Reading a nanobody's interface with a bacterial transcriptional regulator

The target is a transcriptional regulator from the Terrabacteria group, or possibly one domain of it. The binding site spans its N-terminal loop, two helices, and neighboring loop and strand residues.

Target sequence: MRTNFDDGLPIFQQIAEMFEDDILTGVYNEEEEVISTTQFAITFQINPATAVKGIALLVNEGVLYKKIGLGMYVVAKGAKLIVMKKRRERLMTIFTS

Starting nanobody: EVQLVESGGGLVQPGRSLTLSCAASGSISDKDVFGWYRQAPGKQRELVAAILTRLLFYADSVKGRFTISRDNAKNSIYLQMNSLRPEDTALYYCARYGKKPSDGNYWGQGTQVTVSS

Backbone model:
């Protein structure tokens, strides 16, 4: 693989996790535009459907939203808290399985 | 507007190493997308490596030999080129990507790398 994605995990999930990490660490702030799925897919030579699927996970969780009039995804208000809660719940599931 | 200036090119023998640098005129951060491209005479410009936060991309022809890195404090992007081959001979360009294709890219002027005996 031409990228450093983990071969053992779904690429769309790793895309979503990369944006989550950037939100948690403050690389992205609330209401900030993220790279378009098209530009991301072209640059890193990723299947466009895979890039869309990764972004869709974040939209479904309320972490990103599509800003009307811009056609761009932006970081939602409260996104950091949503990601923190999601990550905490996932950890609790692992420890109790 | 970001201006990009490449340096570090030169004439080297096969098997040797070079480090290319790309100095950006403005502040850069992990969310900014940068790439190194190269263009050999008579060929199309090709993407060699790209970086976005911790996500790295390498062309098959350079994987394992080249390493892209970023130093935000120095507003600089690097390409470490090891085990150079004659087919690596090209004009190397640094590029900063727009957030969408319609924004276009910012390009440097290029730095020449020549690998020859």

All structures and binding effects here are predicted by computer, and none is measured experimentally. Numbering runs sequentially along each chain, without an antibody scheme. Substitutions are always in the binder, and each mutant is built on and compared with the best design so far.

Binder L55 lies against target T3, F5, M18, F40 and F44, and its CDR2 neighbor F57 against target R2, T3, F44 and Q45. Do L55->I and F57->L give better affinity? No, predicted affinity is poorer. Most contacts survive, but I55 loses target T3, L57 trades target Q45 for M1, and binder D60 loses its salt bridge to target R2. Shape seems to matter even among hydrophobic side chains.

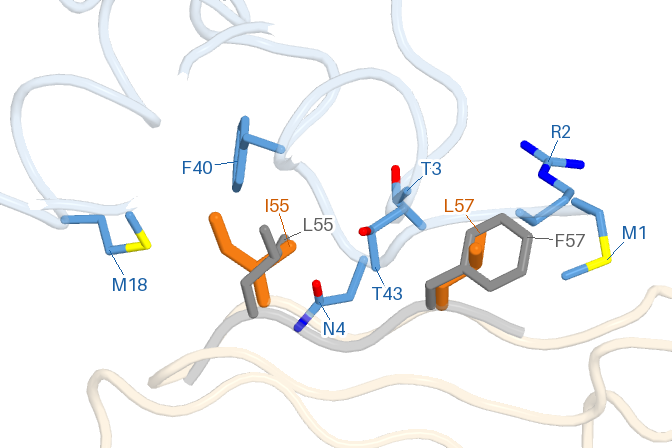
L55->I and F57->L near target R2, T3, M18 and F40, with old side chains gray, new ones orange and target residues blue. The close-ups each come from a single predicted structure, whose polar contacts are dashed; some don't hold up in repeat predictions, and the text doesn't count them.

In CDR3, K100 rests on target M72. Would K100->G make a stronger or weaker binder? Much weaker, in the prediction, and no reliable bound arrangement emerges. Glycine probably costs both the packing of lysine's hydrocarbon stem and some loop stiffness.

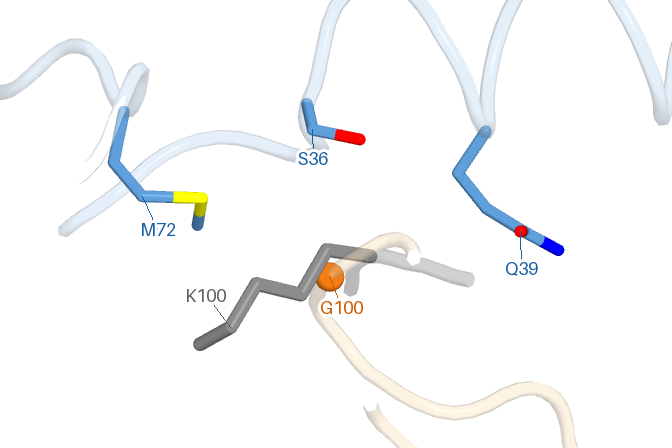
K100->G near target S36, Q39 and M72.

The backbone of binder G98 hydrogen-bonds to target Q39. What happens with G98->F? Modelled binding gets far weaker, and the binder's placement becomes uncertain. The loop may need glycine's small size or unusual backbone freedom.

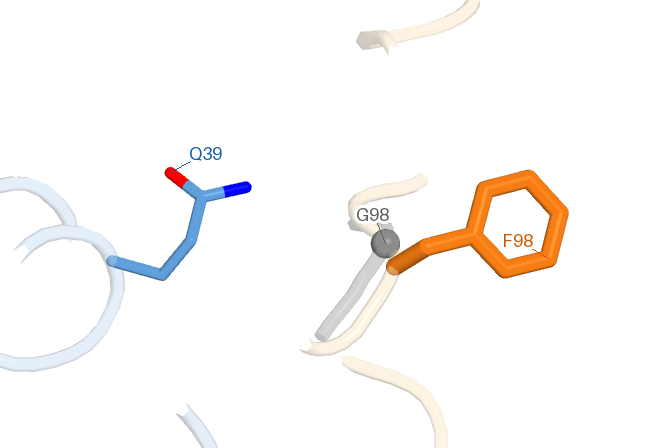
G98->F beside target Q39.

Binder F57 spreads its ring across target R2, T3, F44 and Q45. After F57->N alone, does the binder attach better? No, it is predicted to attach much less well. Asparagine touches target F44 and hydrogen-bonds to its backbone, which apparently cannot replace the ring's broader coverage in this design.

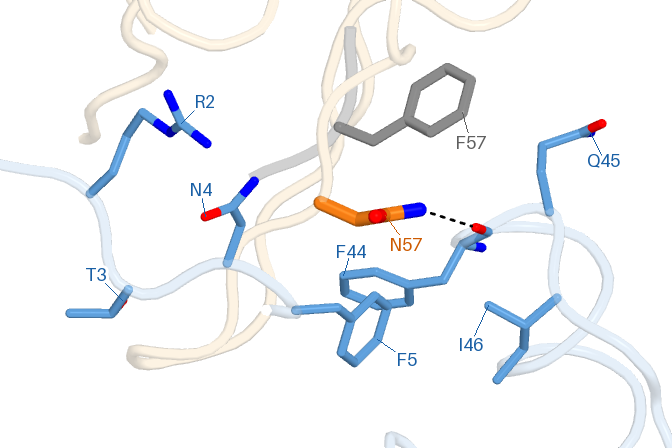
F57->N near target R2, T3, F44 and Q45.

In CDR2, A50 touches target F44, while L56 lies against target N4 and pairs backbones with it. Would A50->I with L56->D hurt the grip? Yes, predicted binding weakens greatly, leaving no dependable model of the complex. Isoleucine might crowd the target's ring, or aspartate might bring charge to a surface that suits leucine.

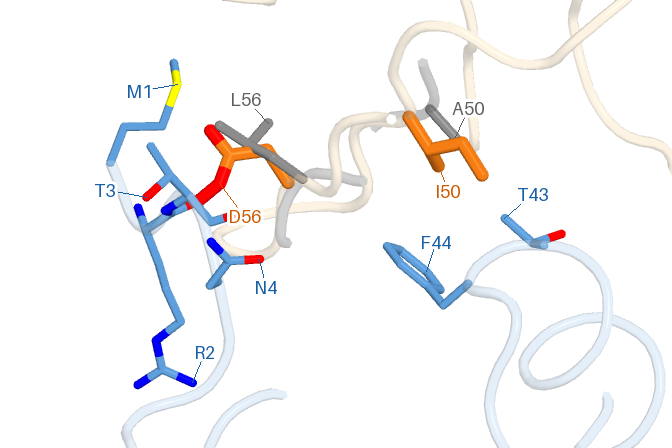
A50->I and L56->D near target T3, N4 and F44.

Binder T53 touches target D22, while L55 and F57 both cover target F44. Imagine T53->H, L55->Y and F57->E together: how would affinity compare? It is computed to be far lower, with no trustworthy placement. Added bulk and charge may disrupt hydrophobic packing, though no single substitution can be blamed.

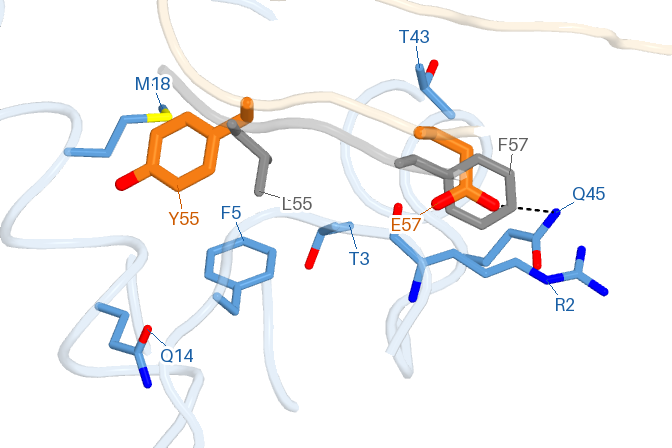
L55->Y and F57->E near target R2, F5, M18 and Q45.

Binder L52 reaches the rings of target F40 and F44. Does L52->V give better affinity? No, predicted affinity is far poorer, and the complex is no longer modelled with confidence. Valine is also hydrophobic, but is probably too short to fill this space.

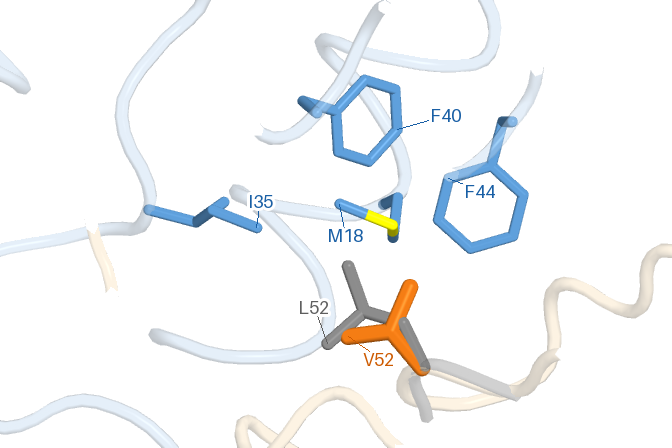
L52->V near target M18, F40 and F44.

Binder I51 only grazes target F44. Would you call the I51->W mutant stronger or weaker? Much weaker, by prediction. Tryptophan merely brushes target M1, yet contacts shift elsewhere: binder V33 and Y37 gain target T43, while binder D30 and T53 lose their packing on target V27 and D22. The large ring may act indirectly, by displacing CDR2.

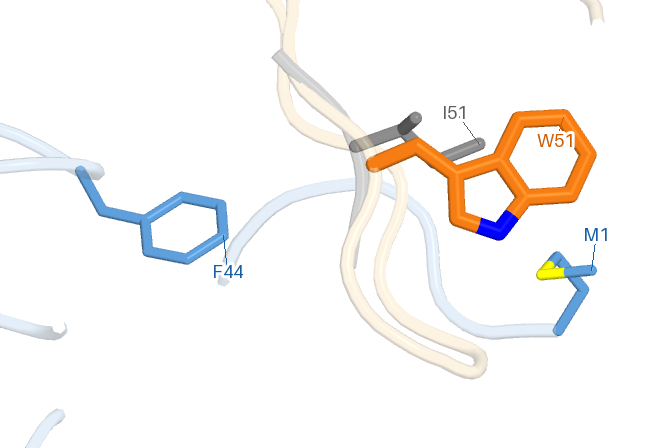
I51->W near target M1 and F44.

Binder L52 meets target F40 and F44, binder L56 pairs with target N4, and binder K99 hydrogen-bonds to target E33 and S36. What happens with L52->Q, L56->S and K99->R? Computed binding falls sharply, with no reliable structure to inspect. Polar glutamine against two aromatic rings is a plausible cause, but the others may contribute.

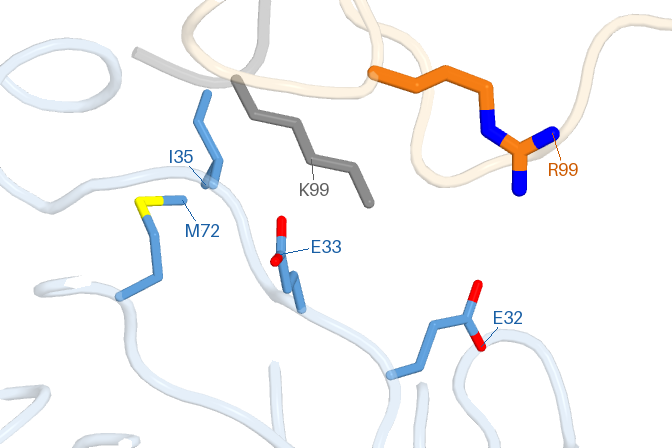
K99->R, laid onto the earlier design's pose, near target E32, E33 and I35.

Binder F57 covers target R2, T3, F44 and Q45. In CDR3, Y97 touches target T43, and D103 has no lasting contact. After F57->N, Y97->I and D103->N, does the binder attach better? Yes, it is predicted to, and all three are carried forward. N57 keeps target F44 and hydrogen-bonds to the backbone of target T43, while I97 settles against target Q39. Since F57->N alone does poorly, the gain probably depends on one or both CDR3 substitutions, perhaps through better packing or less negative charge facing an acidic target.

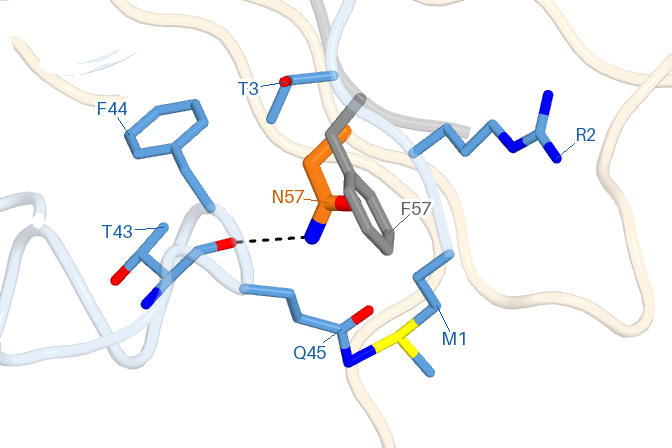
F57->N near target R2, T43, F44 and Q45.

In CDR1, K31 touches target Y28 and forms a salt bridge with target E32. Binder I51 skims target F44, and binder K99 holds target E33, I35 and S36. Would K31->D, I51->L and K99->T hurt the grip? Yes, the predicted loss is large, and no convincing complex forms. Aspartate may repel target E32, and threonine lacks lysine's reach, but these effects are not separated.

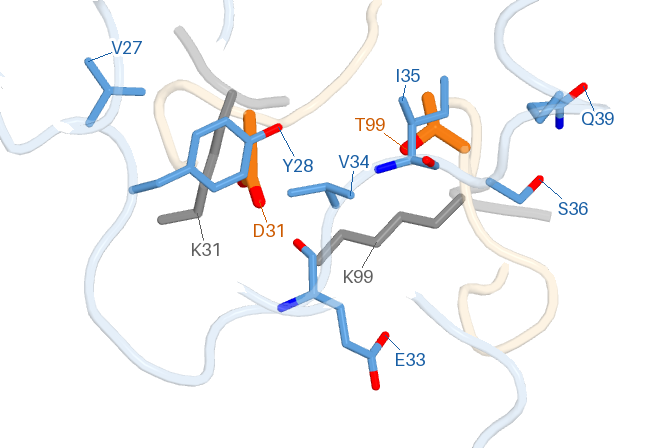
K31->D and K99->T, laid onto the earlier design's pose, near target Y28, E33 and S36.

Now imagine only K31->A, replacing the lysine that meets target Y28 and E32. How would affinity compare? It is predicted to be higher, and this becomes the best design so far. Alanine keeps target Y28, and binder S29 now hydrogen-bonds to target E32. The lost salt bridge may have been worth less than the cost of immobilizing and dehydrating lysine.

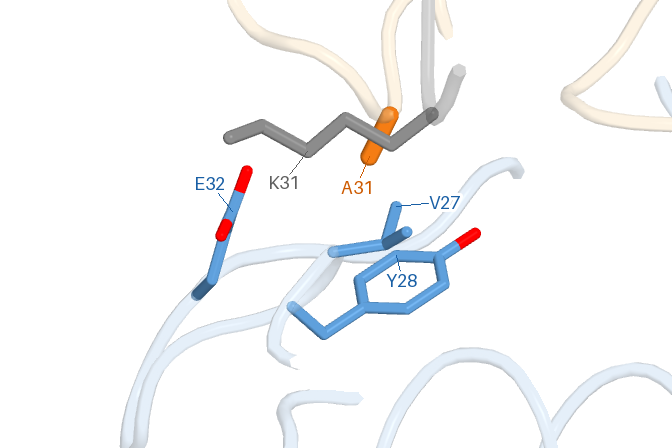
K31->A near target V27, Y28 and E32.

Binder T53 now hydrogen-bonds to target D22, and binder N57 engages target T43, F44 and Q45. Do T53->Y and N57->G give better affinity? No, modelled affinity is much poorer. The binder docks differently, with Y53 at target D21, L24 and R87, and G57 just reaching target L91 and F95. Extra bulk at one position and a missing side chain at the other probably undo the original fit.

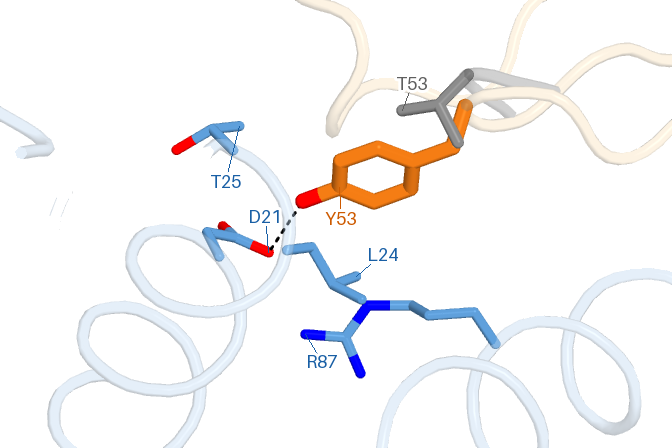
T53->Y, with the old binder laid onto the new pose, near target D21, L24 and R87.

Take the same two binder residues, T53 at target D22 and N57 beside target F44. Would T53->S with N57->F be stronger or weaker? Stronger, in the prediction, and both are kept. Serine preserves the hydrogen bond to target D22 and touches M18. The restored ring covers target R2, F44 and Q45, and binder L56 regains backbone pairing with target N4. A compact hydroxyl and a broad ring seem to suit these surfaces, though their shares of the gain are unknown.

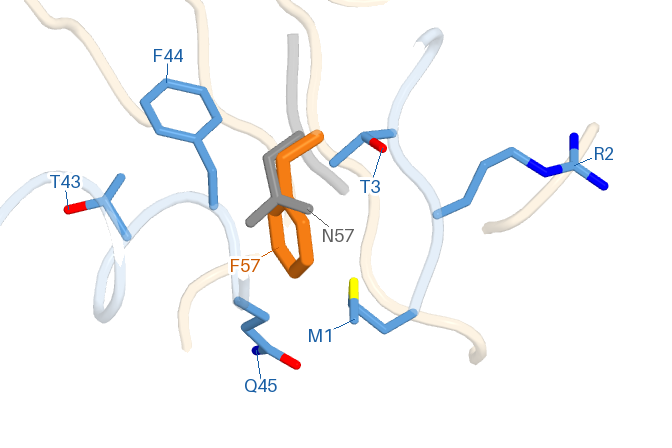
N57->F near target R2, F44 and Q45.

Binder R54 forms a salt bridge with target D21, while L55 contacts target T3, F5, F40 and F44, and F57 covers target R2, F44 and Q45. What happens with R54->I, L55->V and F57->M? Predicted binding gets weaker. The salt bridge disappears, V55 exchanges target T3 for M18, and M57 loses target R2. Any of these could account for the drop.

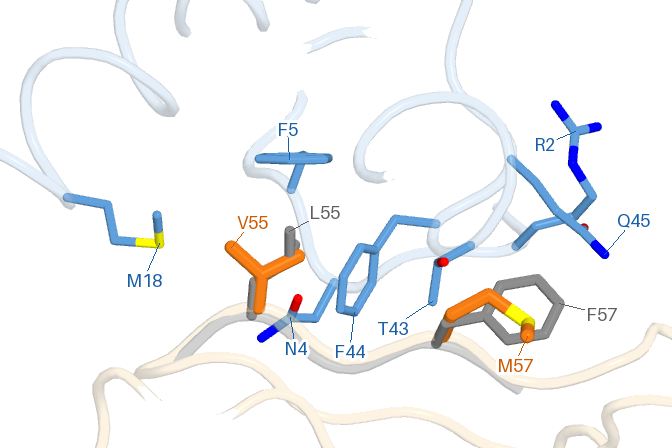
L55->V and F57->M near target R2, F5, M18 and F44.

Binder I51 still hardly meets target F44, while binder F57 spans target R2, F44 and Q45. After I51->Y and F57->K, does the binder attach better? No, it is expected to attach much less well. Y51 remains peripheral, and K57 touches target T3, F44 and Q45. Contacts alone do not explain so large a loss, though repulsion from target R2 or crowding within the binder might.

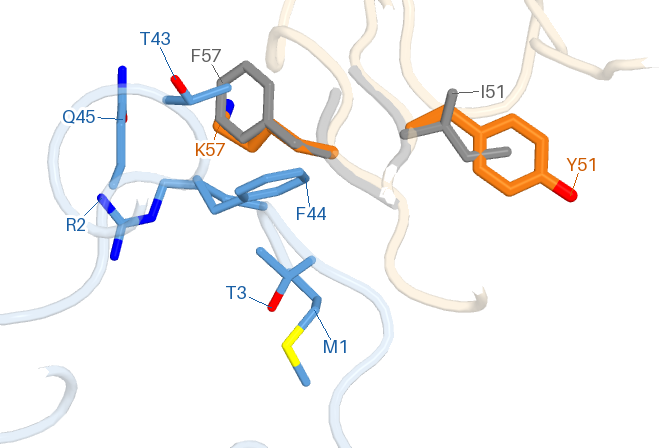
I51->Y and F57->K near target R2, T3, F44 and Q45.

The best design overall differs from the start by K31->A, T53->S, Y97->I and D103->N. It is predicted to bind far better, with a confidently modelled interface.

Its sequence: EVQLVESGGGLVQPGRSLTLSCAASGSISDADVFGWYRQAPGKQRELVAAILSRLLFYADSVKGRFTISRDNAKNSIYLQMNSLRPEDTALYYCARIGKKPSNGNYWGQGTQVTVSS

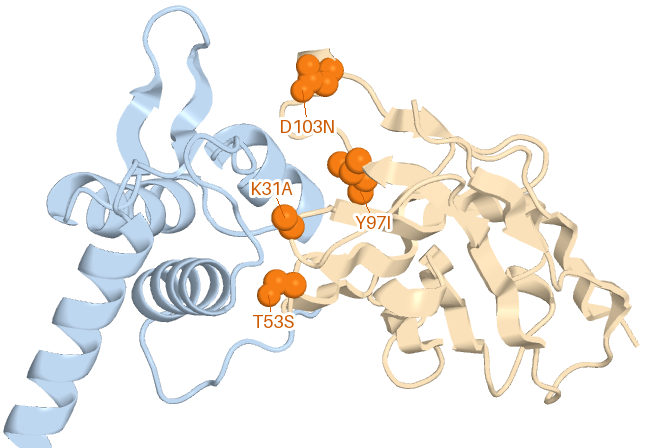
The whole final complex, with the target pale blue, the binder pale orange and side chains that differ from the start as orange spheres.

The predictions favor a hydrophobic CDR2 face, made of A50, L52, L55 and F57, over target F5, M18, F40 and F44. Polar contacts border it: a small hydroxyl at binder position 53 for target D22, arginine at 54 for target D21, and backbone pairing from binder L56 and Y58 to target N4 and R2. In CDR3 they favor glycine at 98 and long lysines at 99 and 100, with I97 and N103 supported only in combination. In CDR1, alanine at 31 does better than a salt-bridging lysine.

They disfavor large rings at binder positions 51 and 98, shortening L52, and stripping away the side chain of K100. Mutants with acidic residues at 31, 56 or 57, or lysine at 57, also fare poorly, although each carries other substitutions too.